The target is a nuclear transport factor 2 family protein from Aquimarina, possibly a single domain of it, and the binder is a nanobody. Every structure and outcome described here is computed, not measured.

Target sequence: MKNLEKEANRFLDILVAGDVNAVRDIWHPDGTLEFPFSPKGAWSVEGRDNIVDYFEDAFKRKTPEKFESQSALLMADGEHLFMEFKGYLENNKNEKYTNDYCVLFQFKDDKLFKFREFYNTLIREKYEGQ

Starting nanobody: QVQLQESGGGLVQAGGSLRLSCAASGNTFAIDEMGWYRQAPGKERELVAGITDGGRINYADSVKGRFTISRDNAKNTVYLQMNSLKPEDTAVYYCAVIYRGGTFGGSRAFYWGQGTQVTVSS

Predicted structure:
Amino acid sequence: MKNLEKEANRFLDILVAGDVNAVRDIWHPDGTLEFPFSPKGAWSVEGRDNIVDYFEDAFKRKTPEKFESQSALLMADGEHLFMEFKGYLENNKNEKYTNDYCVLFQFKDDKLFKFREFYNTLIREKYEGQ
Amino acid sequence: QVQLQESGGGLVQAGGSLRLSCAASGNTFAIDEMGWYRQAPGKERELVAGITDGGRINYADSVKGRFTISRDNAKNTVYLQMNSLKPEDTAVYYCAVIYRGGTFGGSRAFYWGQGTQVTVSS
């Protein structure tokens, strides 16, 4: 069994580092970044090239200071990992804040295939305006 | 698709002013951000100013206090008033429409205009 929690935490570390090349290296070519609870309705970014573009743009702003894992549950299929974590962030007005995340990860061919995130959108909108 | 048409570029003396405008047309439902980027010869395209649908504004440090962005949501049009122009402001200025989202605020779609030349002579 692969250590899916280790790989999930590696992706969180990539986000903290703001490392675009590492995003390209960890993502499956057909991977999907998903936001089902987005305030304007569910949407996704499909495919590694589009996901890299998404994060390259995101990294032009401040990246999270750190993430702290709260729980990780391996699903019965051995392929999906559900993870709760807290993020420590700073907005462009230099206001520090925390947020809470639930993510369903899927790994395929030793690559990140799905990142399906359920974040606290009210806290995000308060501090980031979206 | 979203189409963008810039206007208002040209040649101006240092210390002068120009006003750029850009109208978005086509499939323009729920644009998250409109903005202006610029690219000088041999340099990467850089943000000049952006404005969200809710009115939040961001300026590059190099233009703060000299440039003013505004937006007419009814016309899907963004404006850039450029005052106290310097030779280093010389660049092609590109209008951008951006759909953003998610916890990380990244772009899920970018649309660019063809660009308008701004030349500031000393």

Residues are numbered sequentially along each chain, not by an antibody scheme. The nanobody sits on the target mainly through CDR3. Its Phe104 rests against the target's helical Leu15, Tyr54 and Phe55, while its Thr103 reaches the strand residues Tyr101 and Glu117, and the surrounding backbone makes hydrogen bonds. From CDR1 and CDR2, the binder's Asp32 and Asp53 form salt bridges with the target's Lys40.

## Design 1: positions 53 and 103

What does D53P + T103E, in CDR2 and CDR3, do to the starting design? Predicted affinity decreases sharply, and no reliable pose emerges. Proline cannot make the salt bridge to the target's Lys40, and glutamate would put a negative charge where threonine hydrogen-bonds to the target's Glu117. Either swap could be responsible.

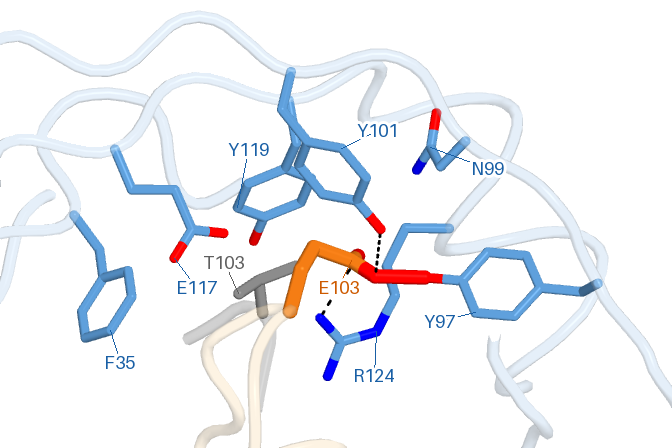
T103E near the target's Tyr101, Glu117 and Arg124, with the old side chain gray, the new one orange and target residues blue. Dashes in these pictures mark polar contacts in a single prediction; the text counts only contacts that most of the models share.

## Design 2: position 104

How does F104G, which strips a ring from CDR3, fare? Predicted affinity is about unchanged, so the starting design stays. Packing against the target's Leu15, Tyr54 and Phe55 disappears, but the pose shifts and CDR1 picks up the target's Lys40, Gly41 and Ala42, which may compensate.

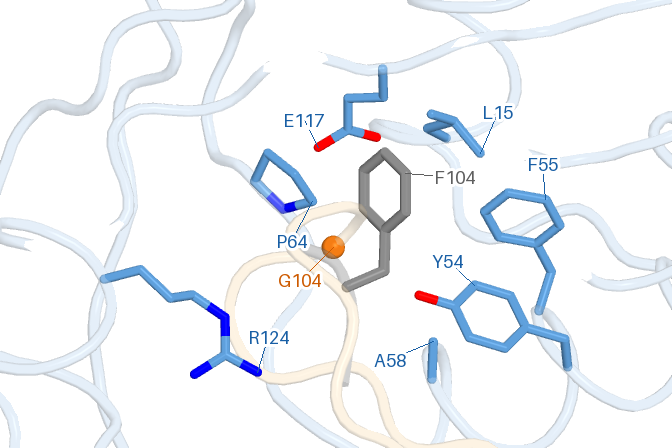
F104G with the target's Leu15, Tyr54 and Phe55.

## Design 3: positions 101 and 108

And G101P + R108F, both in CDR3? Predicted affinity decreases, leaving the pose uncertain. The binder's Gly101 had a backbone hydrogen bond to the target's Tyr54, and its Arg108 lay against the target's Trp43. Proline restricts the backbone and phenylalanine removes a charge, but their effects cannot be separated.

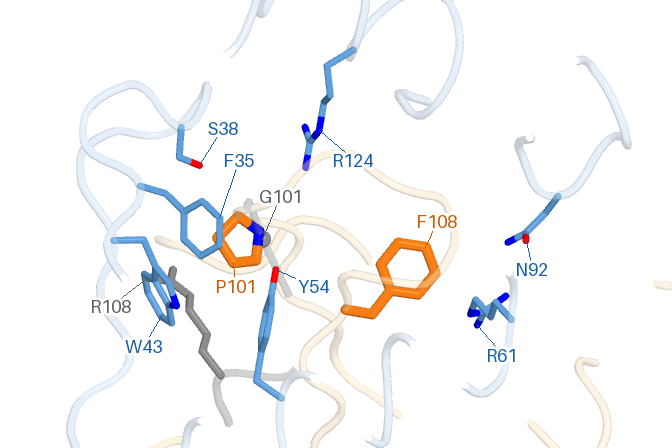
G101P + R108F near the target's Trp43 and Tyr54.

## Design 4: position 108

What about R108W alone? The decrease in predicted affinity is large, with no dependable pose. Although the binder's arginine lies against the target's Trp43, an aromatic neighbor does not guarantee that another ring will fit. The site may need arginine's flexibility or charge.

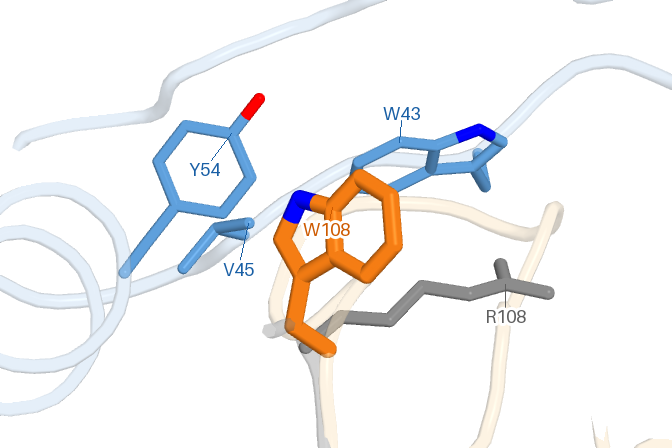
R108W, laid onto the earlier design's pose, with the target's Trp43, Val45 and Tyr54.

## Design 5: positions 101 and 107

How does CDR3 take G101H + S107D? Predicted affinity decreases steeply, and the binder cannot be placed reliably. Histidine adds bulk where glycine's backbone bonded to the target's Tyr54. Aspartate replaces a serine lying against the target's Asp57, so repulsion is also plausible.

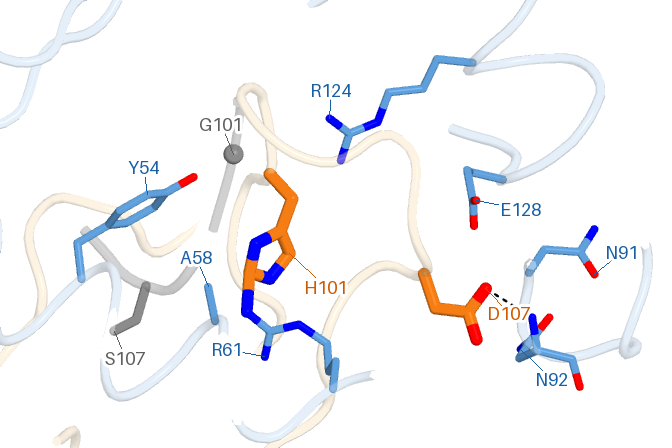
G101H + S107D near the target's Tyr54, Arg61 and Arg124.

## Design 6: position 107

What happens with S107Y? Predicted affinity decreases, and the pose is unresolved. The binder's serine sat close against the target's Asp57 and bonded to it through the backbone. Tyrosine keeps a hydroxyl but may be too large for that space.

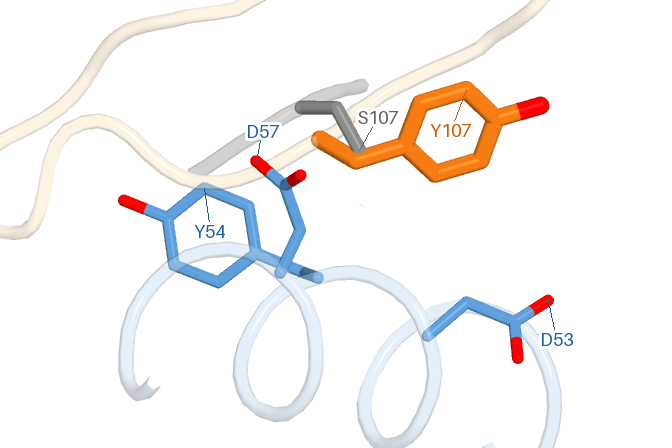
S107Y with the target's Tyr54 and Asp57.

## Design 7: position 56

Does R56T in CDR2 make a difference? Predicted affinity holds about level, and the swap is not kept. Arginine's hydrogen bond to the backbone of the target's Glu128 gives way to a glancing touch, suggesting that this bond contributes little.

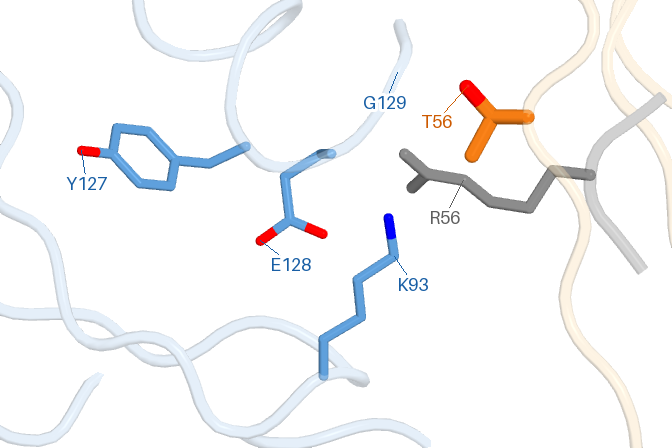
R56T beside the target's Glu128 and Gly129.

## Design 8: position 100

What comes of R100K, exchanging one positive CDR3 residue for another? Predicted affinity increases, making this the best design so far. Arginine formed a salt bridge with the target's Asp57 but also sat near the target's positive Arg61. Lysine leaves both and only grazes the target's Ser38, Trp43 and Gln130.

The pose shifts, bringing the binder's Tyr99 against the target's Trp43. Relief of repulsion or the new seating may explain the gain.

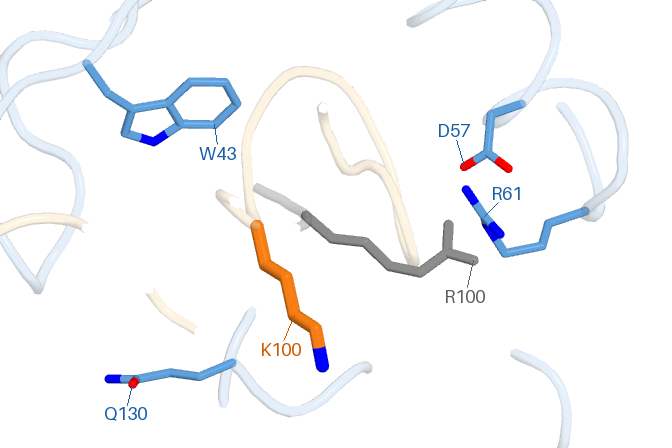
R100K with the target's Trp43, Asp57, Arg61 and Gln130.

## Design 9: position 102

With Lys100 carried forward, what does G102L do in CDR3? Predicted affinity decreases. The binder's glycine made backbone hydrogen bonds to the target's Tyr119 and Arg124. Leucine keeps the latter and packs against the target's Tyr54, Phe55 and Ala58, but in a different pose, suggesting that the earlier one cannot accommodate it.

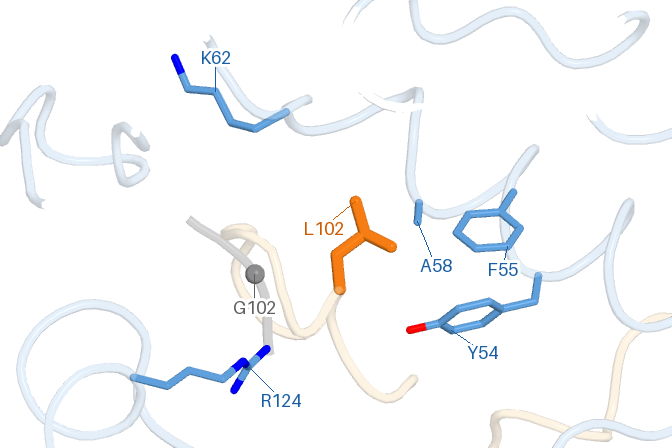
G102L, with the old binder laid onto the new pose, near the target's Tyr54, Phe55 and Ala58.

## Design 10: position 105

How does G105P, further along CDR3, compare? Predicted affinity increases, and this becomes the best design so far. Glycine hardly met the target, whereas proline nestles against the target's Tyr97, Arg124 and Tyr127. The binder's Thr103 also regains a backbone bond to that arginine. Proline probably fills spare room while steadying the loop.

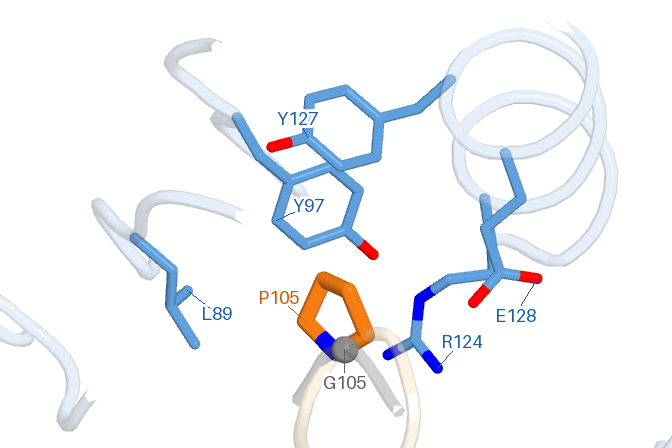
G105P with the target's Tyr97, Arg124 and Tyr127.

## Design 11: positions 102 and 109

With Lys100 and Pro105 in place, what follows from G102K + A109E? A large decrease in predicted affinity follows, without a trustworthy pose. Lysine brings bulk and positive charge to a position bonded to the target's Arg124. Glutamate puts a charge where alanine rested on the target's Trp43. Either could disrupt the fit.

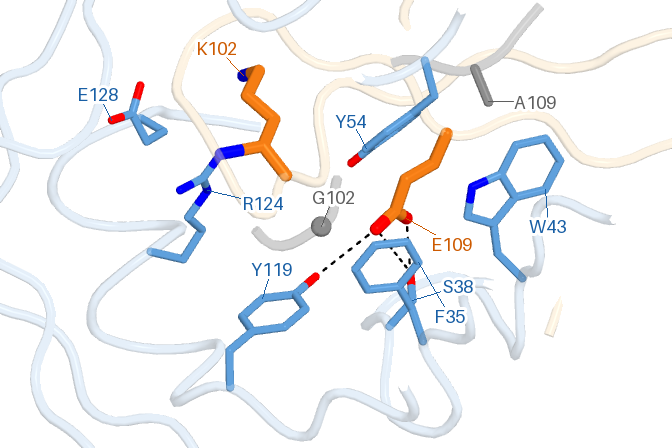
G102K + A109E near the target's Trp43 and Arg124.

## Design 12: positions 27 and 102

What of N27I + G102M, in CDR1 and CDR3? Predicted affinity decreases greatly, and no clear pose forms. Isoleucine lacks the amide with which asparagine bonds to the backbone of the target's Ala42. Methionine may crowd the loop beside the target's Arg124, though neither swap is isolated.

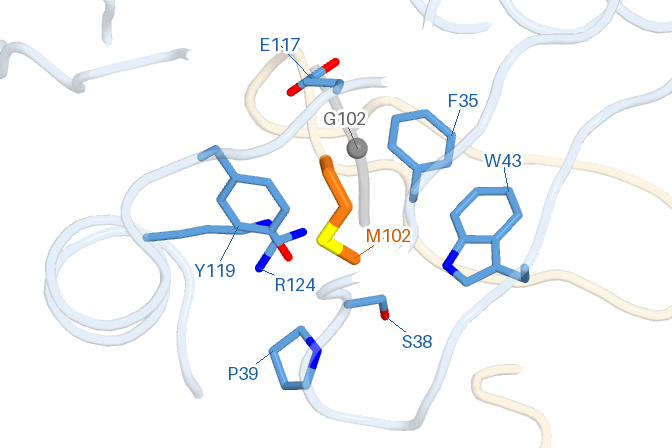
G102M near the target's Phe35, Tyr119 and Arg124.

## Design 13: position 108

How does the design respond to R108L? Its predicted affinity decreases. In the best design so far, the binder's Arg108 lies against the target's Asp57 and forms a salt bridge with it, despite the target's Arg61 nearby. Leucine makes only a backbone hydrogen bond there, and new packing elsewhere apparently does not make up the loss.

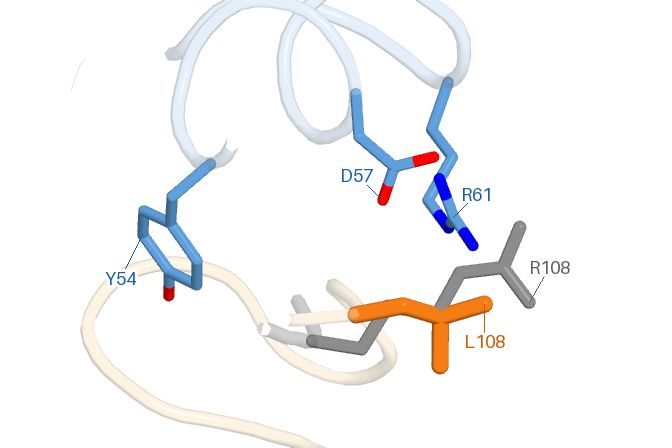
R108L with the target's Tyr54, Asp57 and Arg61.

## Design 14: positions 27 and 103

Where does N27H + T103S lead? Predicted affinity decreases. Histidine preserves the bond to the target's Ala42, and serine preserves the hydrogen bonds to the target's Tyr101, Glu117 and Arg124, adding one to Tyr54. Threonine's packing against Glu117 is lost, so its methyl group may matter, but the histidine could equally be responsible.

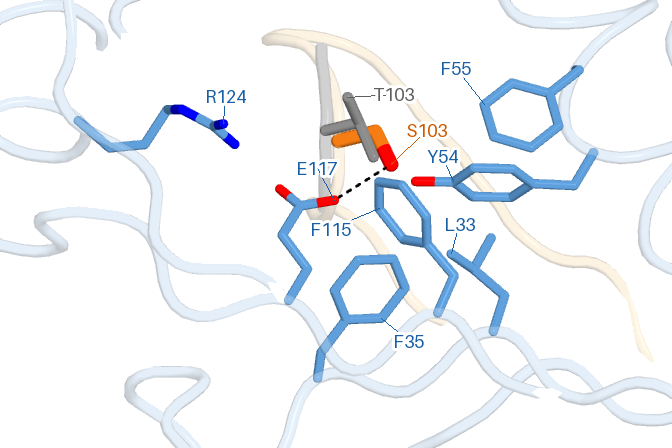
T103S with the target's Tyr54, Glu117 and Arg124.

## Design 15: positions 29 and 104

What is the effect of F29S + F104L, replacing rings in CDR1 and CDR3? Predicted affinity increases, and both swaps enter the best design so far. The binder's residue 29 only brushes the target's Lys40 before and after. Leucine keeps phenylalanine's packing on the target's Leu15, Ala58, Phe59 and Pro64, and trades Leu89 for Phe55.

Nearby, the binder's Pro105 leaves the target's Tyr97 and Arg124 and gains a backbone bond to Arg61. Leucine may suit this greasy pocket better, but the gain belongs to the pair.

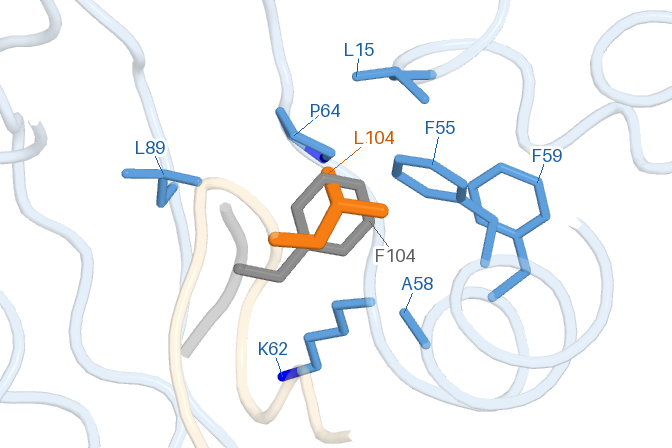
F104L among the target's Leu15, Phe55, Ala58, Phe59 and Pro64.

## Design 16: position 102

What does G102A, adding just a methyl group, do to this design? Predicted affinity decreases. Alanine packs on the target's Phe35 and Tyr119, but its backbone bonds to Tyr54 instead of Arg124, and neighboring bonds rearrange. Together with the larger substitutions here, this suggests the loop needs glycine's size or backbone freedom.

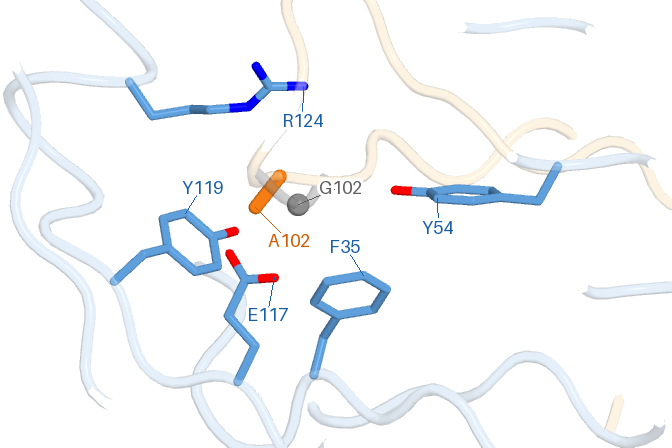
G102A with the target's Phe35, Tyr54, Tyr119 and Arg124.

## Design 17: position 30

And A30W in CDR1? This swap decreases predicted affinity. Alanine fits against the target's Gly41 and Trp43, while tryptophan lies on Lys40 instead. The binder's Asn27 also loses its bond to the target's Ala42, suggesting that the ring displaces CDR1.

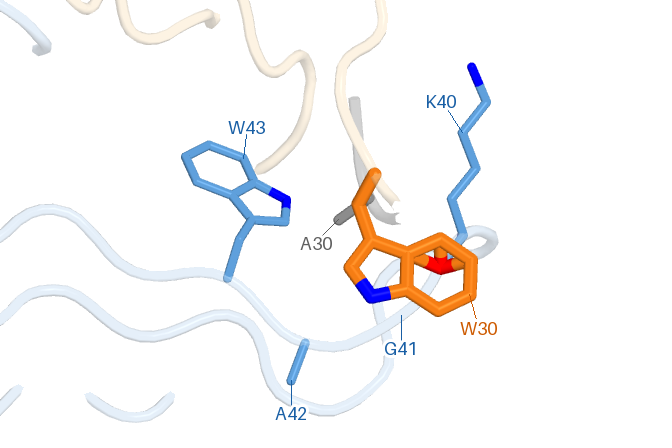
A30W with the target's Lys40, Gly41, Ala42 and Trp43.

## Design 18: position 108

What does R108S bring? Predicted affinity decreases markedly. Serine scarcely reaches the target's Asp57, losing both packing and salt bridge, and the binder's Thr103 loses contact with the target's Tyr101. Arginine's length and charge probably help hold CDR3 in place.

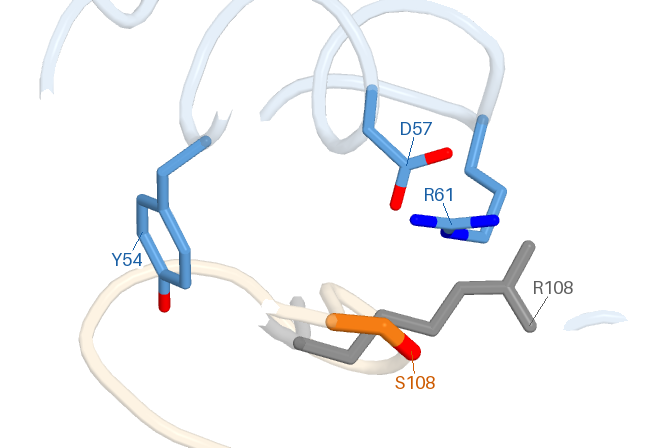
R108S with the target's Tyr54, Asp57 and Arg61.

## What the predictions favor

The overall best is design 15, carrying F29S + R100K + F104L + G105P. Its predicted affinity is far higher than the starting design's, and its interface is modelled with confidence.

Final nanobody: QVQLQESGGGLVQAGGSLRLSCAASGNTSAIDEMGWYRQAPGKERELVAGITDGGRINYADSVKGRFTISRDNAKNTVYLQMNSLKPEDTAVYYCAVIYKGGTLPGSRAFYWGQGTQVTVSS

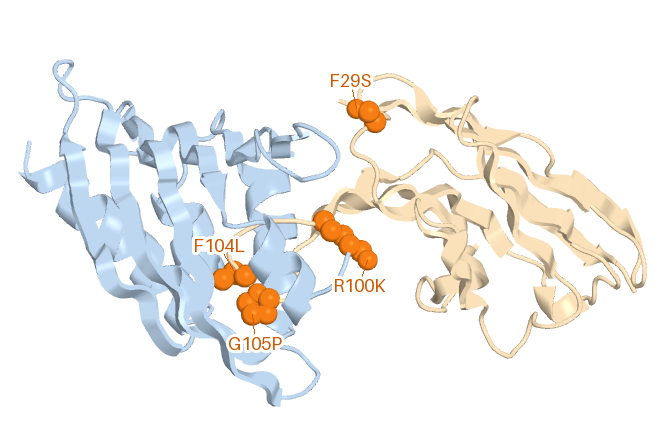
The whole final complex, with the target pale blue, the binder pale orange and side chains that differ from the start as orange spheres.

The predictions favor a compact CDR3 at the center of the interface. Binder positions 101 and 102 are glycines whose backbones bond to the target's Tyr54 and Arg124, and Thr103 offers a hydroxyl to the target's Glu117. Leu104 occupies the target's hydrophobic pocket, although glycine was tolerated there in an earlier pose. Pro105 packs against the target's Pro64 and Leu89, and the small, polar Ser107 bonds to the target's Tyr54 and Arg124.

Around this core, the predictions favor lysine at binder position 100 and arginine at 108, the latter paired with the target's Asp57. The binder's Asp53 meets the target's Lys40, its Asn27 bonds to the target's Ala42, and its small Ala30 and Ala109 rest on the target's Trp43.

They disfavor any side chain tried at binder position 102, large rings at 30 or 107, and uncharged replacements for Arg108. Acidic residues at 103, 107 or 109 and substitutions at 101 also look risky, though these were tried only alongside other swaps.